Redesigning an antibody Fv against a carrier domain-containing protein

The target is a carrier domain-containing protein from Actinomycetes, possibly just one domain of it: MPATVTAEAVLDLIRAELVDSGVEEDTIEPGAKFDDLDIDSLDAAELMATIKRTYGVTIPRAELADVTVGRLASDVAEKAGL

The starting Fv, with each chain numbered sequentially: VH: DVQLQESGPSLVKPSQTLSLTCSVTGDSIKVKIWSWIRKFPGNRLEYMGYVSKKGKTSYNPSLKSRISITRDTSKNQYYLDLNSVTTEDTATYYCANLPKAYWGQGTLVTVSA VL: DIVLTQSPATLSVTPGNSVSLSCRASQSVLRSLHWYQQKSHESPRLLIKAASTLESGIPSRFSGSGSGTDFTLSINSVETEDFGMYFCQQRFTENPTFGGGTKLEIK

The two are predicted to dock like this:
């Protein structure tokens, strides 16, 4: 594990992965609900796999329904520090 | 270039519904998220809410019981309805797409008997 | 809601001098802090997005710094067109909030 995982770093990874999946960058705001983004289930699964590979954190797909991008980043960072 | 223009009445009586229209040109409202923001006398800005690309809404909790944001994609317009207004709702109302720098010119709505 | 406290409320400056404007958040907003300028009779204009990224078309004398709870907008060598109101905004939560603003005025 890296010495410290910051929510800011996780947010940057999430933003980069969503842009790679074709999501328009200006829609990827920390306050935006993840469910409001234009991604399909495959892209979402790939993002979660990348998070698990990078930080060792698993986020259930069901928890993505009401979470904002920024809250997801913070939750991942917190869990990675455990 | 994207342009936004607010329209609606400039004077509304207390207890009535304040209704505004934002007309968007240069882009389809289906492909972005569109917001309403207001500026009170004294320069305080307040975010009111948005309508998403899928037509879902999210509102400022302080307004949630009184606010409705809707859209008509065939007219490329979105709307604000604010119910049960009081003089404290007097403000300049802006439509906007944030964080991009697309703001309307703003329209002053005065709530007065 | 996240409260943003801007200071000072009013800042008087002679053109040519440099200034710094403060925005403090009641809880961490990471880097999701944006700066707007609003001149009299104009709509707000985005200056800085995500704490430190200069918006296209904004002069390089503007810069932003900070993360978490403490943020600064800096203007090097203030020009006469820079006078007006400056607002910070967080978009870390679903309910974006604005600071109360700083009025930049000629000394």
């Amino acid at each position: 594990m890296p010495a410290t995982v910051t929510a800011e770093a996780v947010l940057d990874l999430i933003r980069a992965e969503l842009v790679d999946s074709g999501v328009e960058e200006d829609t990827i705001e920390p306050g935006a609900k993840f469910d409001d983004l234009d991604i399909d289930s495959l892209d979402a699964a790939e993002l979660m796999a990348t998070i698990k590979r990078t930080y060792g954190v698993t986020i259930p797909r069901a928890e993505l329904a009401d979470v904002t991008v920024g809250r997801l980043a913070s939750d991942v960072a917190e869990k990675a520090g455990l | 270039d994207v342009q936004l223009q607010e329209s609606g009445p400039s004077l509304v009586k207390p207890s009535q519904t304040l209704s505004l229209t934002c007309s968007v040109t240069g882009d389809s409202i289906k492909v972005k998220i569109w917001s309403w923001i207001r500026k009170f006398p004294g320069n305080r800005l307040e975010y009111m809410g948005y309508v998403s690309k899928k037509g879902k809404t999210s509102y400022n909790p302080s307004l949630k019981s009184r606010i409705s944001i809707t859209r008509d994609t065939s007219k490329n317009q979105y709307y604000l309805d604010l119910n049960s207004v009081t003089t404290e709702d007097t403000a300049t109302y802006y439509c906007a797409n944030l964080p991009k720098a697309y703001w309307g010119q703003g329209t002053l709505v005065t709530v007065s008997a | 809601d996240i409260v943003l406290t801007q200071s000072p409320a009013t800042l008087s400056v002679t053109p040519g001098n440099s200034v710094s404007l403060s925005c403090r958040a009641s809880q961490s907003v990471l880097r999701s802090l944006h700066w707007y300028q609003q001149k009299s009779h104009e709509s707000p204009r985005l200056l800085i997005k995500a704490a430190s990224t200069l918006e296209s078309g904004i002069p390089s004398r503007f810069s932003g710094s900070g993360s978490g709870t403490d943020f600064t907008l800096s203007i090097n060598s203030v020009e006469t067109e820079d006078f007006g109101m400056y607002f910070c905004q967080q978009r870390f939560t679903e309910n974006p909030t604005f600071g109360g603003g700083t009025k930049l005025e000629i000394k």

Every structure and binding outcome here comes from computation rather than measurement.

Round 1. VH S52E puts an acid in place of a CDR-H2 serine that just grazes target Asp36. Against the target, this form is predicted to perform worse than the starting design, which remains the incumbent. No reliable bound structure emerges, but repulsion between the new glutamate and target Asp36 is a plausible cause.

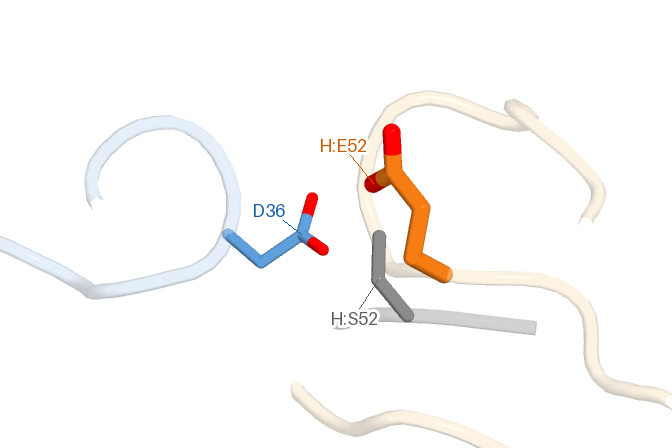
VH S52E beside target Asp36, with the old side chain in gray, the new one in orange and the target in blue. These views use one predicted model apiece and draw its polar contacts as dashes; the text follows the consensus of the predictions, so the two can differ.

Round 2. VL R91N replaces a CDR-L3 arginine that forms a salt bridge with target Glu29 and a backbone-to-backbone hydrogen bond with target Gly31. The substitution probably impairs binding, the prediction says, and is dropped. The new contacts are uncertain, though a short, neutral asparagine cannot reproduce the salt bridge, which may explain the loss.

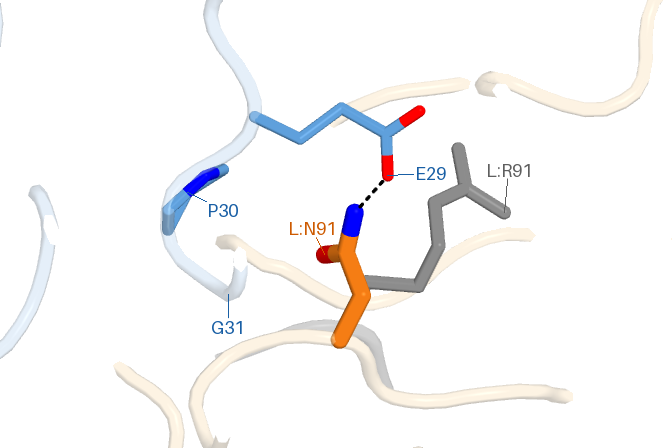
VL R91N with target Glu29, Pro30 and Gly31.

Round 3. VH K56R + VL R31T + VL R91T changes three basic residues, which form salt bridges with target Asp35, Glu8 and Glu29 respectively. Following these substitutions, the Fv is expected to bind more weakly, so the incumbent stays. The complex cannot be modelled with confidence. Removing two positive charges opposite an acidic surface is a likely cost, but the individual effects cannot be separated.

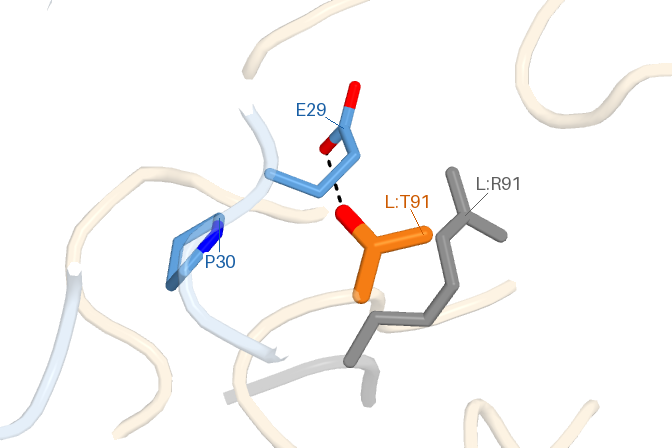
VL R91T with target Glu29 and Pro30.

Round 4. Next comes VH K53Y + VL T93N + VL E94H. VH Lys53 brushes target Thr27 and Asp38, VL Thr93 lightly touches target Gly31, and VL Glu94 lies against target Lys33 in a salt bridge. This form is predicted to fare worse than the incumbent and is set aside. It has no dependable pose to inspect. Histidine would give up the charge pairing with target Lys33, although either of the other substitutions could also contribute.

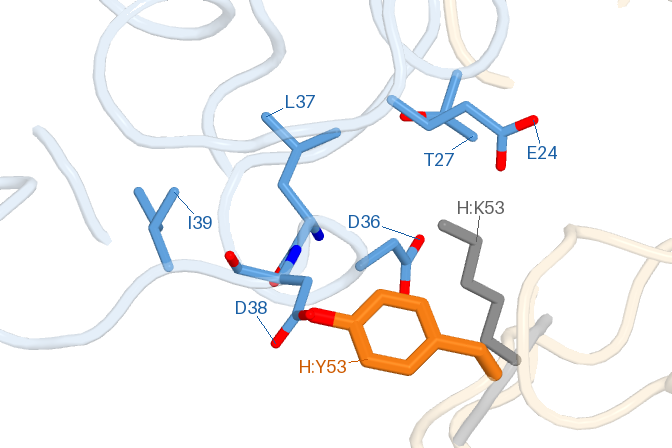
VH K53Y among target residues including Thr27, Asp36 and Asp38.

Round 5. VH L98D + VH P99V + VL E94K alters CDR-H3 and CDR-L3 together. VH Leu98 has no lasting target contact, VH Pro99 rests on target Glu29, and VL Glu94 pairs with target Lys33. The combination is computed to impair binding and is discarded. Its placement on the target is unresolved, but the charges look unfavorable: a lysine goes in opposite target Lys33, and an aspartate enters a loop that faces acids.

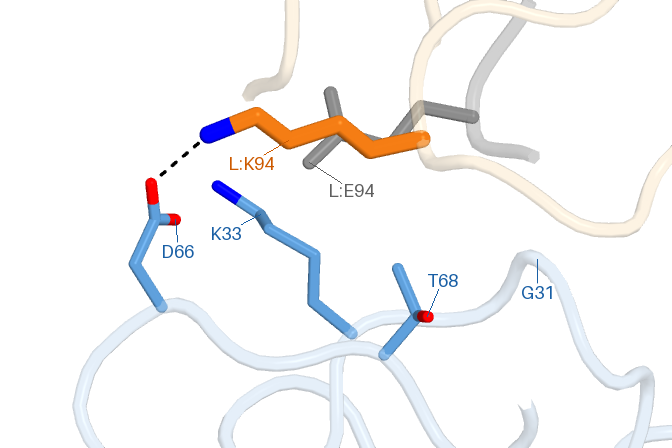
VL E94K with target Gly31, Lys33, Asp66 and Thr68.

Round 6. VL T93Y puts a large aromatic ring where a CDR-L3 threonine only skims target Gly31. With this substitution, the Fv is predicted to bind more weakly, and threonine stays. No trustworthy contacts are available to explain why. Tyrosine may be too bulky for a position whose neighbors on both sides engage the target.

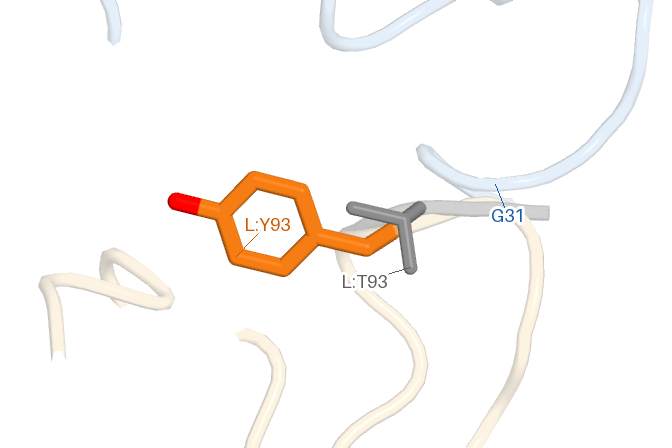
VL T93Y beside target Gly31.

Round 7. VH P99K exchanges the CDR-H3 proline resting on target Glu29 for lysine. Against the target, the lysine form is predicted to do worse than the incumbent and is not kept. A positive charge near a glutamate sounds attractive, yet no convincing complex forms in the model. Perhaps the flexible side chain cannot replace the packing or loop shape that proline supplies.

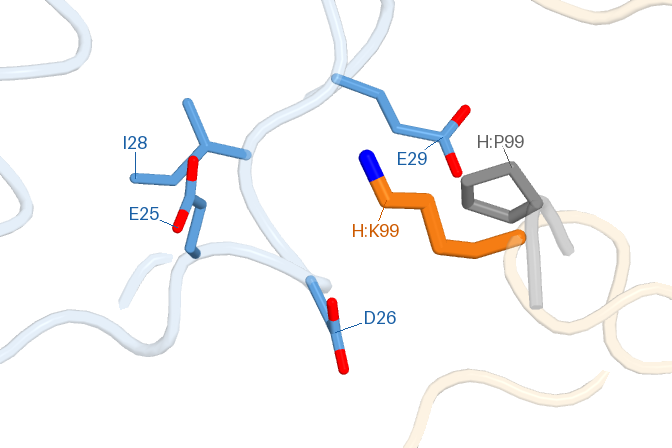
VH P99K with target Glu25, Asp26, Ile28 and Glu29.

Round 8. VL F92L swaps the CDR-L3 phenylalanine lying against target Gly70 for leucine. In the model, this probably impairs binding, so phenylalanine remains. The variant's pose is uncertain. Glycine leaves the target's helical backbone exposed, and a broad, flat ring may cover that patch better than a branched side chain can.

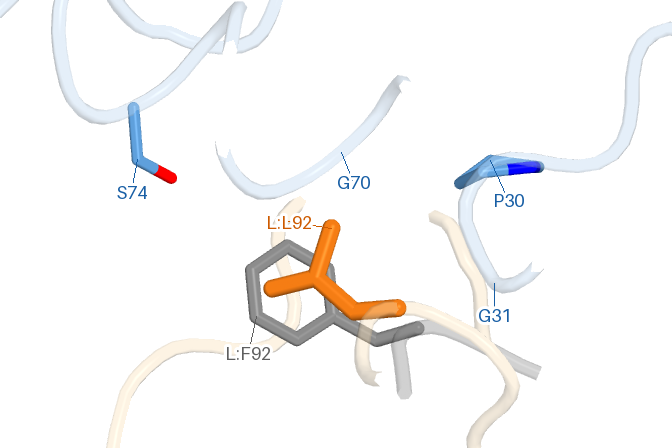
VL F92L with target Pro30, Gly31, Gly70 and Ser74.

Round 9. VH P99R places arginine at the proline that contacts target Glu29. Following the substitution, predicted binding is weaker, and the starting design is still the incumbent. There is again no reliable bound arrangement. Together with the lysine result, this suggests that positive charge alone does not make up for losing the proline.

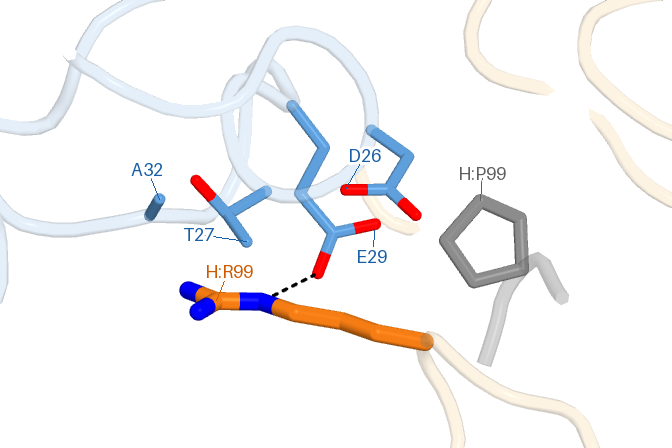
VH P99R with target Asp26, Thr27, Glu29 and Ala32.

Round 10. VH K32H replaces a CDR-H1 lysine that has no consistent contact with the target. The histidine form is predicted to perform better than the incumbent and takes its place. VH His32 makes no steady contact either, but VL Arg91 now packs against target Glu29. The benefit may be indirect, through a shift in how the Fv sits, though the contacts do not settle the matter.

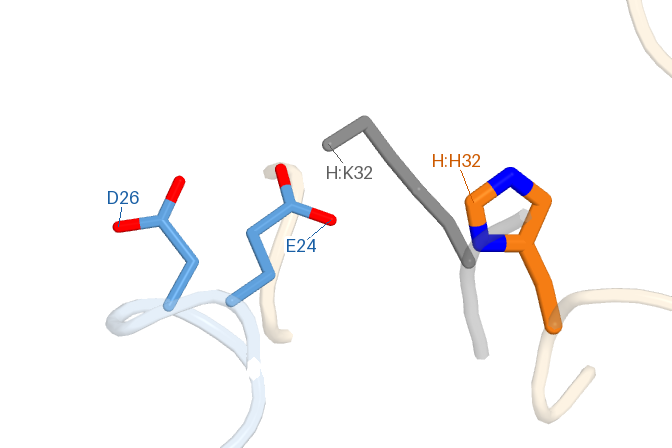
VH K32H with target Glu24 and Asp26.

Round 11. VL R31N removes a CDR-L1 arginine that, in the new incumbent, leans on target Glu8 and forms salt bridges with target Glu8 and Asp12. The substitution probably makes little difference to modelled binding, and the incumbent is unchanged. Asparagine only grazes target Leu11. Those salt bridges apparently add little, perhaps because their attraction is offset by the cost of pulling charged groups away from water.

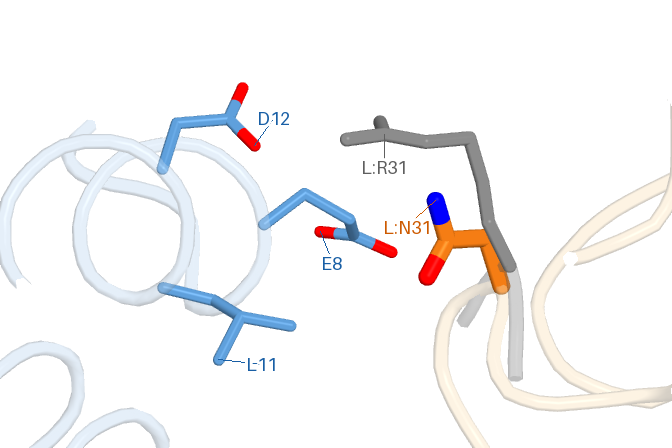
VL R31N with target Glu8, Leu11 and Asp12.

Round 12. VH P99Y introduces tyrosine where proline now sits against target Asp26 and Glu29. After this substitution, the Fv is expected to bind more weakly, so proline stays. The tyrosine contacts target Thr27 and Glu29, VH Lys53 settles against target Asp38, and VL Arg31 loses its salt bridge to target Asp12. That bridge looked dispensable in round 11, so an awkward fit of the ring in this setting seems the likelier cause.

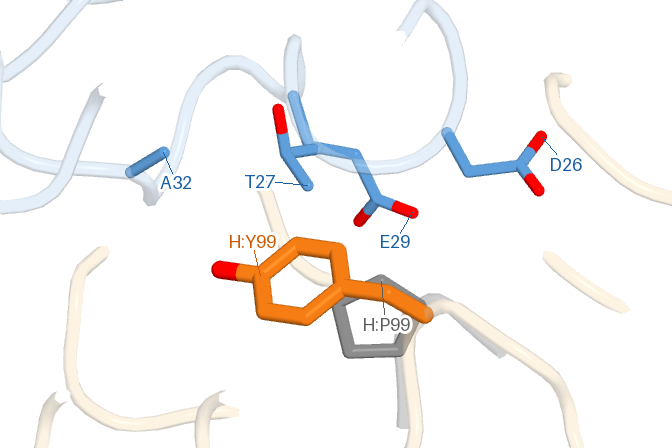
VH P99Y with target Asp26, Thr27, Glu29 and Ala32.

Round 13. VL P96Y replaces a CDR-L3 proline with no stable target contact. Against the target, this form is predicted to perform about on a par with the incumbent, which is retained. The tyrosine reaches target Gly31, and VH Lys54 meets target Asp36. Meanwhile, VH Tyr50 loses its hydrogen bond to target Asp36, and VL Arg91 and VL Phe92 lose their packing against target Glu29 and Pro30 respectively. Gains and losses seem to cancel.

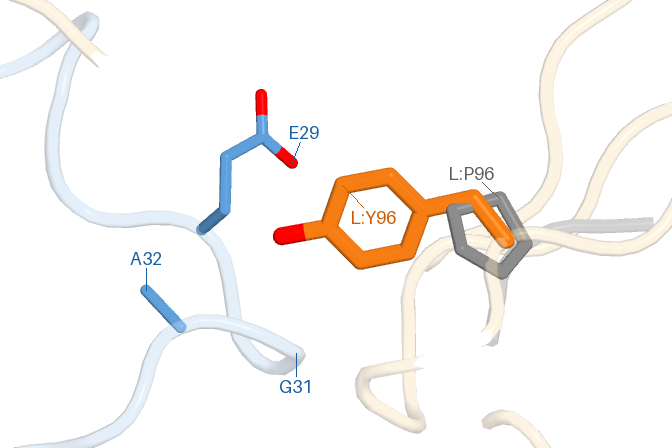
VL P96Y with target Glu29, Gly31 and Ala32.

Round 14. VH W34V shrinks a CDR-H1 tryptophan that does not steadily touch the target. The substitution is predicted to improve binding and joins VH K32H in the incumbent. Valine has no steady contact either, but VH His32 now presses against target Glu24, hydrogen bonds to it, and makes a backbone hydrogen bond with target Asp26. The hydrogen bond from VH Tyr50 to target Asp36 disappears, as do the salt bridges from VH Lys56 and VH Lys100 to target Asp35 and Glu24. The smaller side chain probably lets CDR-H1 reposition and bring its histidine to the target.

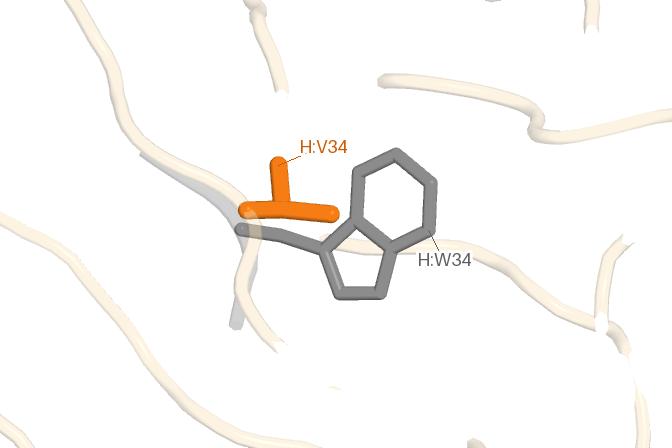
VH W34V, with the old binder laid onto the new pose and no target residue close enough to draw.

Round 15. VH S52T + VL R31N + VL P96Y spans three loops. VH Ser52 and VL Pro96 have no persistent target contacts at this stage, and VL Arg31 simply rests on target Glu8. Following these substitutions, the Fv is predicted to bind more strongly, and all three are carried forward. VH Thr52 still lacks a steady contact, VL Asn31 keeps the one with target Glu8, VL Tyr96 covers target Gly31, and VL Arg91 gains packing against target Glu29. Each VL substitution was roughly neutral alone, so the gain could reflect their pairing, the threonine or the VH Val34 background.

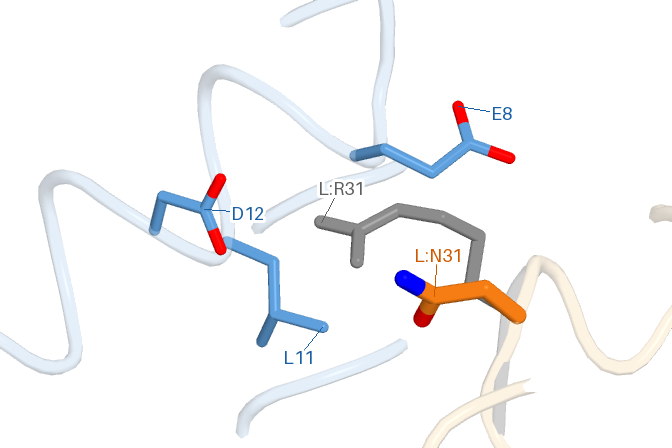
VL R31N, one of three substitutions, with target Glu8, Leu11 and Asp12.

Round 16. VL L30Q + VL R91S + VL Y96H changes three contact residues. VL Leu30 lies against target Ala7 and Glu8, VL Arg91 holds target Glu29 and the backbone of Gly31, and VL Tyr96 covers that same glycine. This form is predicted to perform far worse than the incumbent and is rejected. No credible pose results. Losing nonpolar surface along with a salt bridge is a likely explanation, and of these positions only VL 91 has been shown to suffer from a lone substitution.

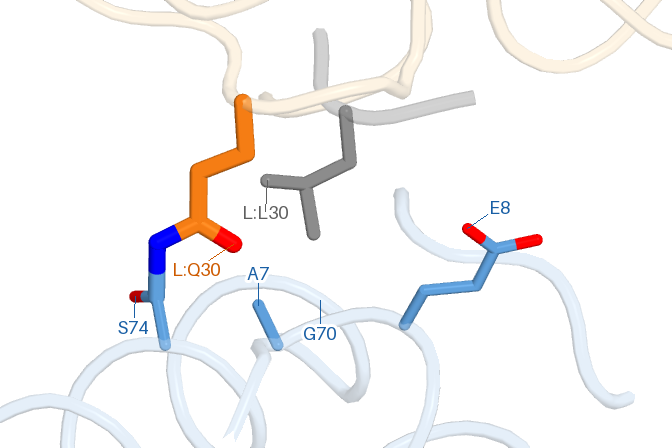
VL L30Q with target Ala7, Glu8, Gly70 and Ser74.

Round 17. VH P99Y is made on the current incumbent, whose proline contacts target Asp26 and Glu29. This time the prediction is that it improves binding, and it is kept. The tyrosine lies against target Glu25 and Asp26 and hydrogen bonds to Glu25, a different placement from round 12. A close approach of like charges between VL Glu94 and target Asp36 also disappears. The substitutions adopted in between probably let the ring reach a better site.

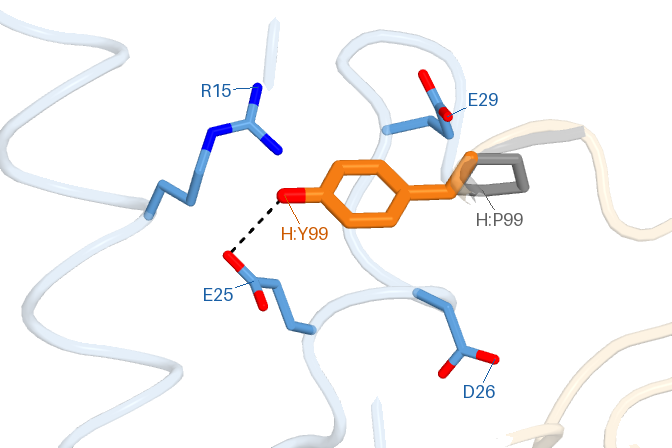
VH P99Y with target Arg15, Glu25, Asp26 and Glu29.

Round 18. VH N97R + VH Y99N + VL F92K adds two positive charges. Beforehand, VH Asn97 hydrogen bonds to target Asp26, VH Tyr99 engages target Glu25 and Asp26, and VL Phe92 covers target Gly70 while its backbone bonds to target Gly31. Following these substitutions, the Fv is expected to bind far more weakly, and the incumbent stands. VH Arg97 forms a salt bridge with target Asp26, VH Asn99 hydrogen bonds to target Glu29, and VL Tyr96 bonds to the backbone of target Ala32. However, VL Lys92 keeps only the backbone bond, VH His32 loses hydrogen bonds to target Glu24 and Asp26, and VL Glu94 loses its bridge to target Lys33. The new polar links apparently cannot repay these losses and the removal of two aromatic rings.

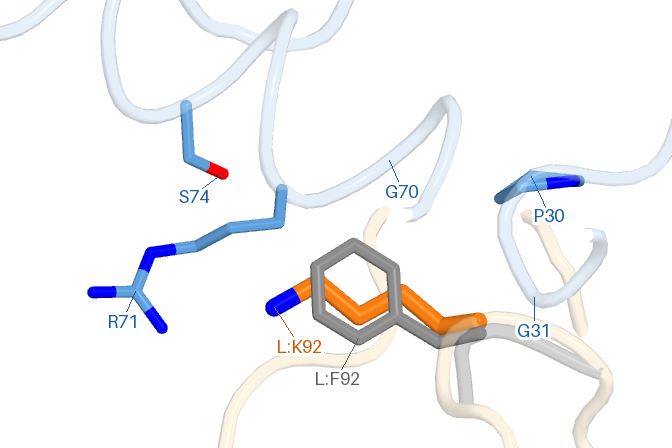
VL F92K with target Pro30, Gly31, Gly70, Arg71 and Ser74.

The best design overall is the incumbent from round 17, which is predicted to bind far better than the start. It carries VH K32H + W34V + S52T + P99Y and VL R31N + P96Y.

Its sequence is: VH: DVQLQESGPSLVKPSQTLSLTCSVTGDSIKVHIVSWIRKFPGNRLEYMGYVTKKGKTSYNPSLKSRISITRDTSKNQYYLDLNSVTTEDTATYYCANLYKAYWGQGTLVTVSA VL: DIVLTQSPATLSVTPGNSVSLSCRASQSVLNSLHWYQQKSHESPRLLIKAASTLESGIPSRFSGSGSGTDFTLSINSVETEDFGMYFCQQRFTENYTFGGGTKLEIK

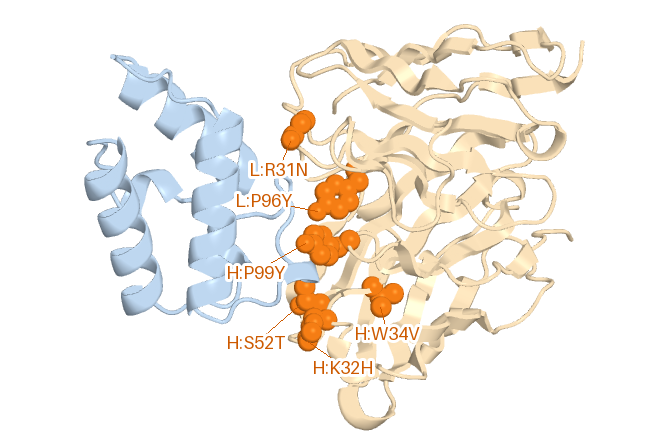
The whole final complex, with the target in pale blue, the binder in pale orange and side chains that differ from the start as orange spheres.

The predictions favor a binder that meets the target's acidic stretch from Glu24 to Asp26 with rings and hydrogen bond donors: VH His32, VH Asn97 and VH Tyr99. A small VH Val34 appears to support this arrangement from behind, and the tyrosine helps only after other substitutions are in place. Nearby, VH Ile33 lies against target Asp26 and Thr27, VH Lys54 pairs with target Asp38, and VH Lys56 touches target Asp36, though none of these three is tested alone.

Along target Glu29 to Lys33, the predictions favor arginine at VL 91 for the salt bridge and, on weaker evidence, an acid at VL 94. Aromatic VL Phe92 and VL Tyr96 cover target Gly70 and Gly31, and VL Leu30 lies against target Ala7 and Glu8, while VL 31 needs no charge. They disfavor an acid at VH 52, lysine or arginine at VH 99, tyrosine at VL 93, and the loss of VL Arg91 or VL Phe92. Although the target is acidic, modelled binding benefits more from well-placed side chains than from extra positive charge.